# Tracing a nanobody interface on YoeB by mutation

The target is a bacterial protein from Pseudomonadota, annotated as the putative mRNA interferase YoeB. The binder is a nanobody, numbered sequentially along its chain rather than by an antibody scheme.

Target sequence: MRILKLTTNAKQELANWKQTNIKRYNKIKRMLEQICMTPKIGIGKPEALKYEWTGYWSRRIDRENRLVYRFDDNYIYLVQAKGHYPNPPDKSVM

Starting nanobody: QVQLVESGGGLVQAEGSLRLSCLVSGDFFDLYTVGWYRQAPGKQREFVARILLAGRIEYADSVRGRFTISKDNSKKTLYLQMGSLQPEDTAVYYCRLLLFGDYWGQGTQVTVSS

Predicted starting complex, target first:
């Protein structure tokens, strides 16, 4: 099982969910548990992203919102917890 | 930024029990991987127990069945209930938090006498 890490962006988005929609926040927590156990398999239609996002994966929170993450053998790096597939940030920052 | 305060260490006789606590400041306690490590004199720091996301629990083989890790999200407190204590459990016990960064407490001494 991999250990969860958050970017500053993901932290802010999770804080917003916790304040405004606790039901969705709790669904996201269950999804994060599955991601930490099996990063390529589980709820939310896991999908490997391509092009600028190669090496990242997504899961569907709902129609409008996605989790976006990458992983290595030890960690899950959650970079997004709200909105559709992002326009990529400057890769030199990531 | 995140602060950890361990307590509950002390001197106890073999076969005794002790309960350690770690009080945590800050948000998102429910998302941290939280755990206990220990360091005996002259040895490397070793894993004891941890709680991962959604309450999944892992123990070192040397403490399984004798120690119980738990947490209280409302009090932001991590616990270690130690039973059937033996002299080889003598160590400084550290709490550890991992999510945004890697945070360690100052340690609390546990001494088990025969």
């Amino acid at each position: 099982m991999r250990i969860l890490k958050l970017t500053t962006n993901a932290k802010q988005e999770l804080a917003n969910w916790k304040q405004t929609n606790i039901k969705r926040y709790n669904k996201i927590k269950r999804m994060l548990e599955q991601i930490c156990m099996t990063p390529k398999i589980g709820i939310g239609k896991p999908e490997a992203l391509k092009y600028e996002w190669t090496g990242y994966w997504s899961r569907r929170i709902d129609r409008e919102n996605r989790l976006v993450y990458r992983f290595d053998d030890n960690y899950i790096y959650l970079v997004q917890a709200k909105g559709h597939y992002p326009n990529p940030p400057d890769k030199s920052v990531m | 930024q995140v602060q950890l305060v361990e307590s509950g260490g002390g001197l106890v006789q073999a076969e005794g029990s002790l309960r350690l606590s770690c009080l945590v400041s800050g948000d998102f306690f429910d998302l941290y991987t939280v755990g206990w490590y220990r360091q005996a004199p002259g040895k490397q720091r070793e894993f004891v127990a941890r709680i991962l996301l959604a309450g999944r629990i892992e123990y070192a083989d040397s403490v399984r069945g004798r120690f119980t890790i738990s947490k209280d999200n409302s009090k932001k407190t991590l616990y270690l209930q130690m039973g059937s204590l033996q002299p080889e459990d003598t160590a400084v016990y550290y709490c550890r938090l991992l999510l945004f960064g890697d945070y360690w407490g100052q340690g609390t001494q546990v001494t088990v006498s025969s």

The site joins the target's N-terminal strand to neighbouring helices. The strand and the residues leading into it offer nonpolar side chains, including Met1, Ile3, Leu4 and Leu6. The helices present Lys11, Lys18, Tyr25 and Lys29, followed by Leu32, Glu33 and Met37. In the starting design, the nanobody's CDR1 faces the lysines, CDR2 lies near Leu32 and Glu33, and CDR3 rests on the strand.

Every structure and binding effect described here is computed, not measured. Each mutant is built on, and compared with, the best design so far, called the baseline.

## 1. Leu31Ile and Arg56Ile

Together, Leu31Ile and Arg56Ile are expected to weaken binding. In the baseline, Leu31 of CDR1 rests against target Lys29, while Arg56 of CDR2 only grazes target Glu33 and Met37. The mutant cannot be placed reliably on the target. Isoleucine branches closer to the backbone than leucine and may fit the lysine's hydrocarbon stem less well, but the loss of arginine could also be responsible. Neither mutation is kept.

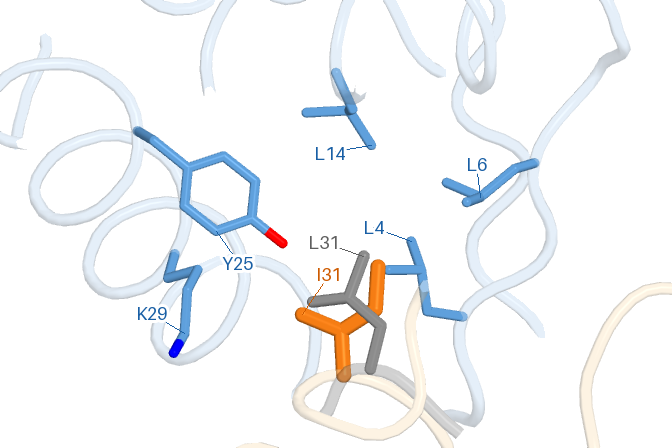
Leu31Ile near target Leu14, Tyr25 and Lys29, with the old side chain in gray, the new one in orange and target residues in blue. Throughout, dashed lines are the polar contacts of just the one model drawn; a bond that most other predictions lack is treated as absent in the text.

## 2. Phe28Asp and Leu99Met

The Phe28Asp/Leu99Met variant shows better predicted binding. In CDR1, Phe28 lies against target Lys11 and Ala15, whereas Asp28 forms a salt bridge with Lys11. In CDR3, Met99 trades leucine's contact with target Leu6 for one with Met1, stays against Leu4, and adds a backbone hydrogen bond to it.

The pose shifts, and binder Leu31, Leu98 and Phe100 newly reach target Tyr25, Met1 and Leu4, respectively. Charge pairing and a closer approach to the strand could each contribute. Both mutations enter the baseline.

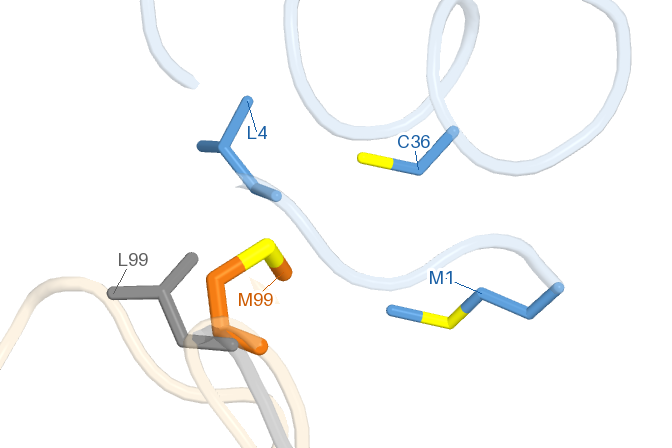
Leu99Met with target Met1, Leu4 and Cys36, the old binder laid onto the new pose.

## 3. Asp30Thr

In mutant Asp30Thr, predicted target binding is greatly diminished. Asp30 of CDR1 forms salt bridges with target Lys18 and Lys29, a hydrogen bond with Tyr25, and a backbone hydrogen bond to Lys29. With threonine, no dependable pose emerges. A neutral hydroxyl probably cannot replace a carboxylate in this basic patch, and Asp30 stays.

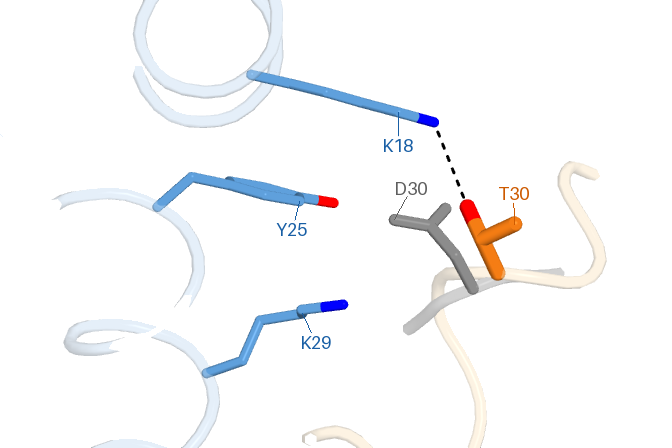
Asp30Thr with target Lys18, Tyr25 and Lys29.

## 4. Phe100Trp

Versus the baseline, Phe100Trp is predicted to bind far worse. Phe100 of CDR3 sits against target Leu4 and Leu6, and the tryptophan mutant has no convincing bound arrangement. The larger indole may be too bulky to lie beside the strand, even though it preserves aromatic character. The mutation is discarded.

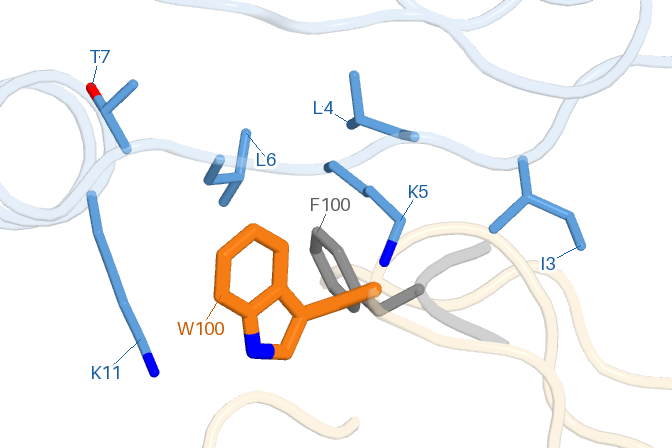
Phe100Trp beside target residues Ile3 to Thr7 and Lys11.

## 5. Met99Phe and Phe100Asp

Introducing Met99Phe and Phe100Asp is predicted to raise binding substantially. Phe99 takes over the packing against target Leu4 and Leu6 from Phe100. Asp100, in turn, takes over the backbone hydrogen bond with Leu4 from Met99 and adds a salt bridge to target Lys5.

Elsewhere, binder Thr33 and Leu52 gain contact with target Met1, and binder Ala54 with Lys29. Binder Leu31 leaves target Tyr25, Leu98 leaves Met1, and Leu53 loses a backbone hydrogen bond to Glu33. The new arrangement plausibly suits a strand whose side chains alternate between faces, with a ring meeting the leucines and a polar group meeting the lysine. The pair is carried forward, its individual contributions unresolved.

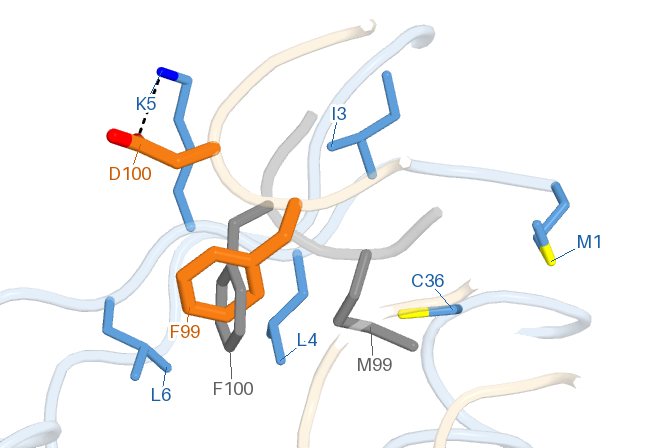
Met99Phe and Phe100Asp with target Met1, Ile3, Leu4, Lys5 and Leu6.

## 6. Leu52Gly and Leu53Arg

Leu52Gly with Leu53Arg is expected to weaken binding sharply. In CDR2, Leu52 covers target Met1 and Glu33, and Leu53 covers Lys29, Leu32 and Glu33. Gly52 merely brushes Glu33, while Arg53 lies against target Leu4 and makes a backbone hydrogen bond to Glu33.

Binder Asp102 gains contact with target Ile3, but binder Thr33 loses Met1, and both Ala54's packing and Asp30's backbone bond to target Lys29 disappear. Removing the leucines probably undermines the nonpolar fit against the helix, so both are retained.

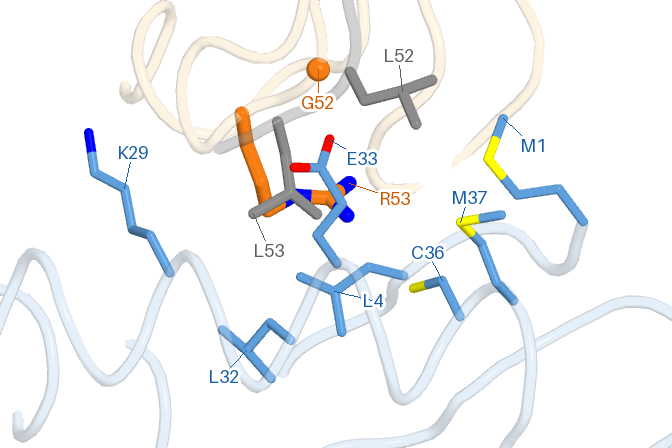
Leu52Gly and Leu53Arg with target Met1, Leu4, Lys29, Leu32 and Glu33.

## 7. Leu52Pro and Ala54Lys

The Leu52Pro/Ala54Lys variant shows much poorer predicted binding. Baseline Ala54 nestles against target Lys29, Arg30 and Glu33, with a backbone hydrogen bond to Glu33, while Leu52 contacts Met1 and Glu33. The mutant's position is uncertain. Proline may distort CDR2, and lysine brings length and positive charge to an already basic spot. The baseline stands.

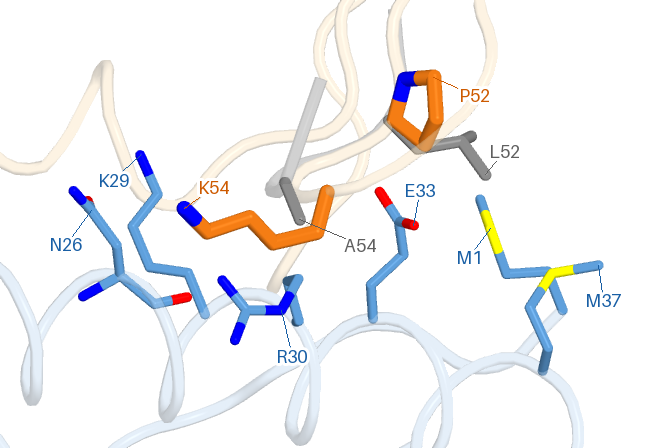
Leu52Pro and Ala54Lys near target Met1, Lys29, Arg30 and Glu33, the variant laid onto the earlier design's pose.

## 8. Asp27Arg

For mutant Asp27Arg, computed target binding is diminished. Neither residue at this CDR1 position makes a stable contact with the target, yet the neighbouring Asp28 loses its salt bridge to target Lys11. Reversing the charge may make the loop less attractive to that lysine, or may divert Asp28. Asp27 is kept.

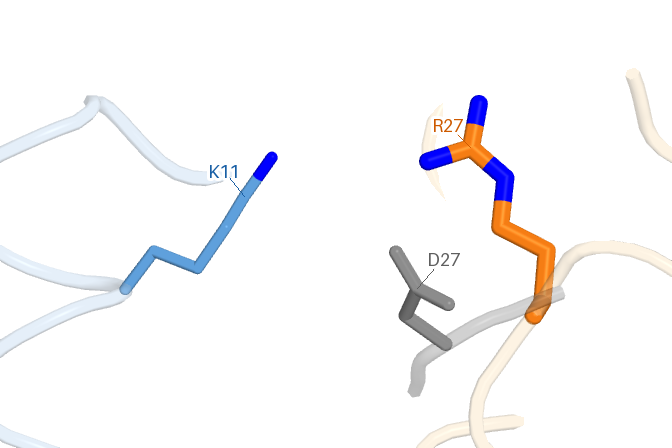
Asp27Arg with target Lys11.

## 9. Leu53Asn and Ala54Ile

Relative to the baseline, Leu53Asn with Ala54Ile binds far worse in the prediction. The original CDR2 pair fits along the target helix from Lys29 to Glu33, whereas the mutant yields no trustworthy complex. Asparagine puts a polar group where leucine meets target Leu32, and isoleucine may crowd the space that alanine fills. Either could explain the loss, and both are dropped.

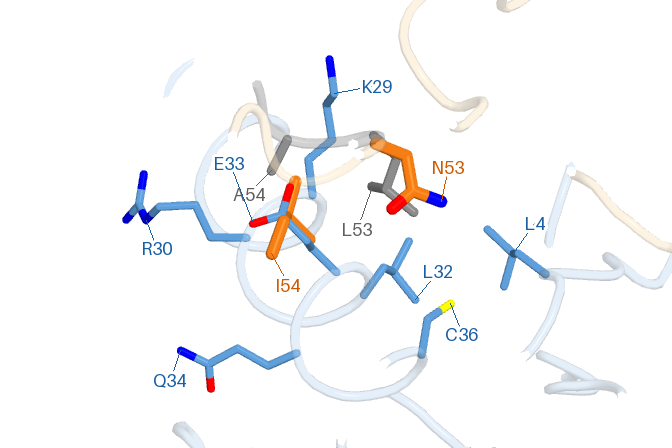
Leu53Asn and Ala54Ile near target Lys29, Arg30, Leu32 and Glu33, the variant laid onto the earlier design's pose.

## 10. Thr33Met and Ala54Tyr

Introducing Thr33Met and Ala54Tyr is predicted to lower binding considerably. Thr33 of CDR1 touches target Met1, and Ala54 sits close to the helix. Both replacements are larger, and no pose can be assigned with confidence. Crowding is a reasonable inference, although it cannot be traced to one position. Neither mutation is adopted.

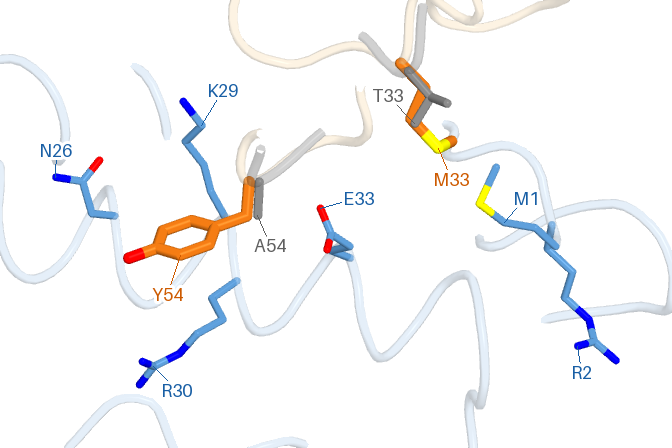
Thr33Met and Ala54Tyr with target Met1, Lys29, Arg30 and Glu33.

## 11. Glu58Asn

Glu58Asn is expected to leave binding about as it is. This CDR2 position makes no lasting target contact with either side chain, so its charge appears to matter little. With no clear gain, the baseline keeps Glu58.

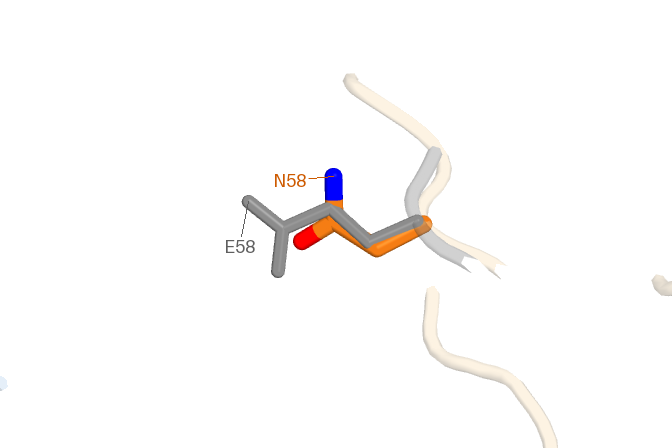
Glu58Asn, with no target residue close enough to be drawn.

## 12. Leu31Asn and Leu52Ser

The Leu31Asn/Leu52Ser variant shows far poorer computed binding and no well-defined pose. Binder Leu31 ordinarily leans on target Lys29, and Leu52 on Met1 and Glu33. Even charged side chains have hydrocarbon stems that a leucine can cover, and the smaller polar replacements probably do this poorly. Both leucines remain.

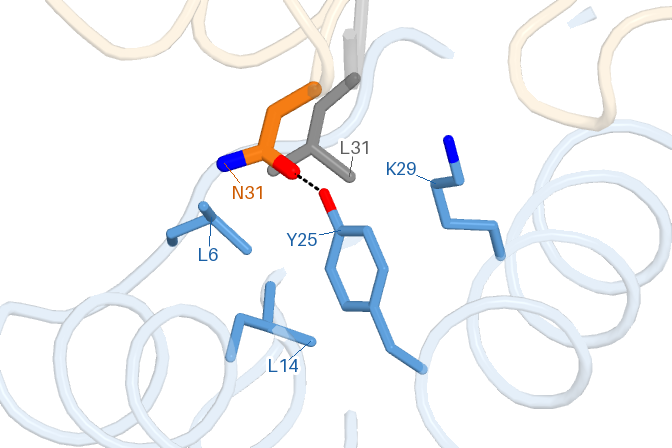
Leu31Asn with target Leu6, Leu14, Tyr25 and Lys29.

## 13. Asp100Asn

In mutant Asp100Asn, predicted target binding is essentially preserved. Asn100 retains the backbone hydrogen bond with target Leu4. It gives up the salt bridge to Lys5 but forms a hydrogen bond to the backbone of Leu6. The charge thus seems dispensable when a similarly sized polar residue can engage the strand. Asp100 stays in the baseline.

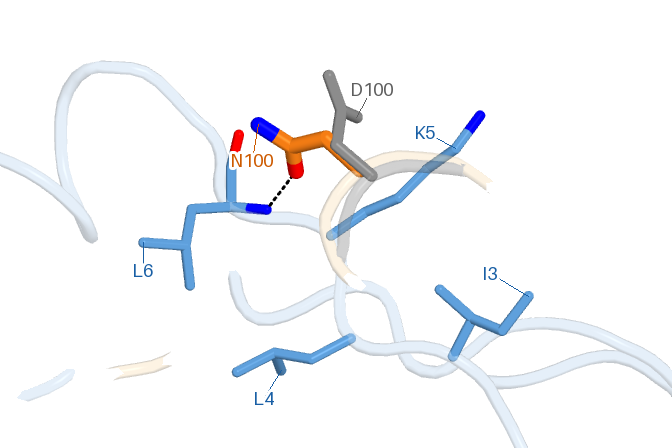
Asp100Asn with target Ile3, Leu4, Lys5 and Leu6.

## 14. Asp28Tyr and Ala54Glu

Against the baseline, Asp28Tyr with Ala54Glu is predicted to bind much worse, and its placement is unreliable. Tyrosine cannot reproduce Asp28's salt bridge with target Lys11. Glutamate at binder position 54 might complement target Lys29 and Arg30, but it is bulkier than alanine and would also approach the acidic Glu33. The effects cannot be separated, and the pair is set aside.

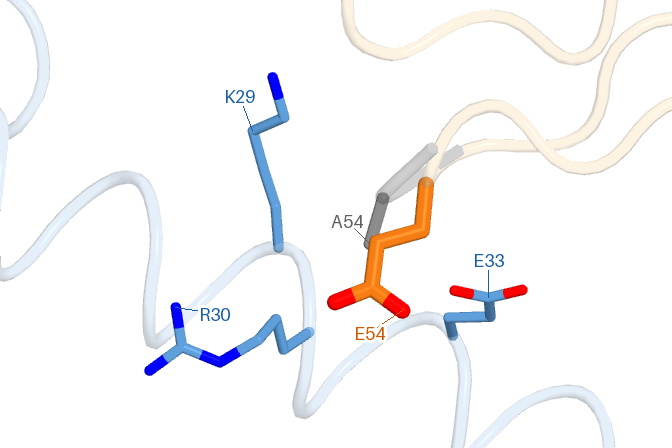
Ala54Glu with target Lys29, Arg30 and Glu33.

## 15. Phe99Asp

Introducing Phe99Asp is expected to lower binding severely. The CDR3 ring that covers target Leu4 and Leu6 gives way to a short, charged side chain, and no credible pose is found. Aspartate suits the adjacent position 100, but here it would probably face nonpolar surface without a partner for its charge. Phe99 is retained.

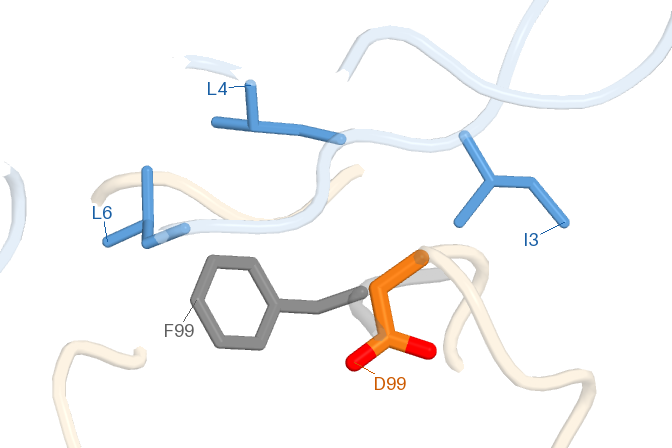
Phe99Asp with target Ile3, Leu4 and Leu6, the variant laid onto the earlier design's pose.

## 16. Val34Leu

Val34Leu is expected to improve binding. Neither side chain at this CDR1 position holds a contact with the target. Nevertheless, binder Leu52 and Arg56 now pack against target Met37, and Arg56 gains a backbone hydrogen bond to Glu33, while binder Asp30 loses its salt bridge to target Lys29. The larger residue may adjust packing within the nanobody and so reseat CDR2, though the contacts do not establish how. Leu34 joins the baseline.

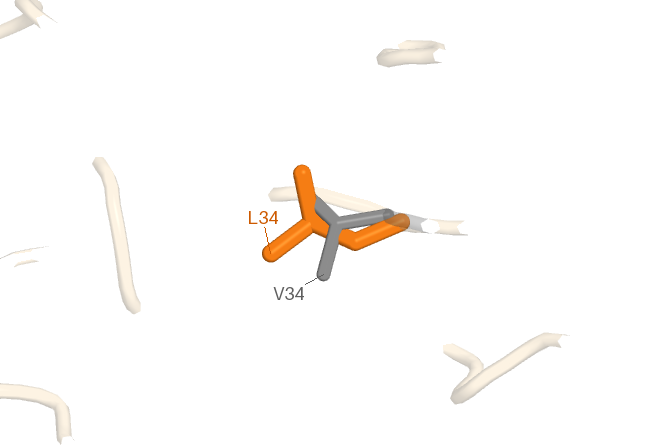
Val34Leu, with no target residue near enough to be drawn.

## 17. Phe99Ile

The Phe99Ile variant shows much poorer predicted binding. Where phenylalanine packs against target Leu4 and Leu6, isoleucine only skims them and Ile3. Binder Asp100 gains a hydrogen bond to the Leu6 backbone and a salt bridge with target Lys11, but Asp28 loses its own bridge to that lysine. Binder Leu52 also loses target Met37, and Arg56 its backbone bond to Glu33. Hydrophobicity alone appears insufficient, since the shorter, branched side chain lacks the ring's reach. Phe99 is kept.

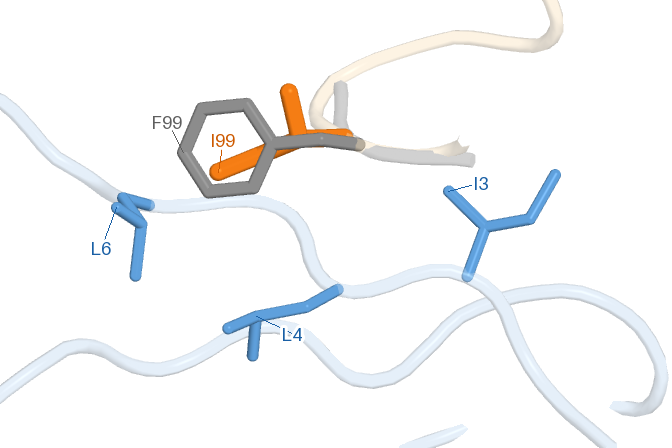
Phe99Ile with target Ile3, Leu4 and Leu6.

## The resulting design and what the target favors

The best design overall carries Phe28Asp, Val34Leu, Leu99Phe and Phe100Asp. It has a confidently modelled interface and is predicted to bind far better than the starting nanobody.

Final nanobody: QVQLVESGGGLVQAEGSLRLSCLVSGDDFDLYTLGWYRQAPGKQREFVARILLAGRIEYADSVRGRFTISKDNSKKTLYLQMGSLQPEDTAVYYCRLLFDGDYWGQGTQVTVSS

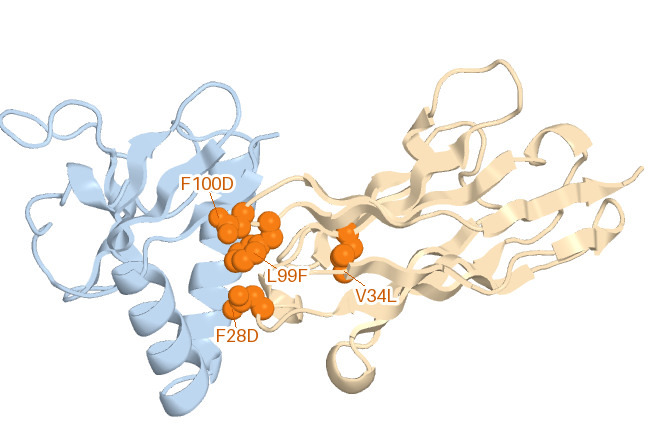
The whole final complex, with the target in pale blue, the binder in pale orange and side chains that differ from the start as orange spheres.

Along the target strand, the predictions favor a phenylalanine at binder position 99 to cover Leu4 and Leu6, with binder Leu98 against Ile3. Beside the ring, position 100 does best with a small polar residue, aspartate or asparagine, whose backbone pairs with target Leu4. Aspartate or isoleucine at 99 is disfavored, as is tryptophan at 100 in the one background tested.

At the target's lysines, the predictions favor an acidic CDR1. Binder Asp30, facing target Lys18 and Tyr25, has the most direct support. Asp28 pairs with target Lys11, although it is never changed alone, and arginine at binder position 27 is best avoided.

Against the target surface formed by Met1 and the helix from Lys29 to Met37, the predictions favor leucines at binder positions 31, 52 and 53, a compact Thr33 and a small Ala54, supported indirectly by Leu34. Every mutant that enlarges Ala54 or replaces one of the contacting leucines fares worse, though each also carries a second mutation. The favored design therefore keeps this nonpolar fit and avoids added bulk at position 54.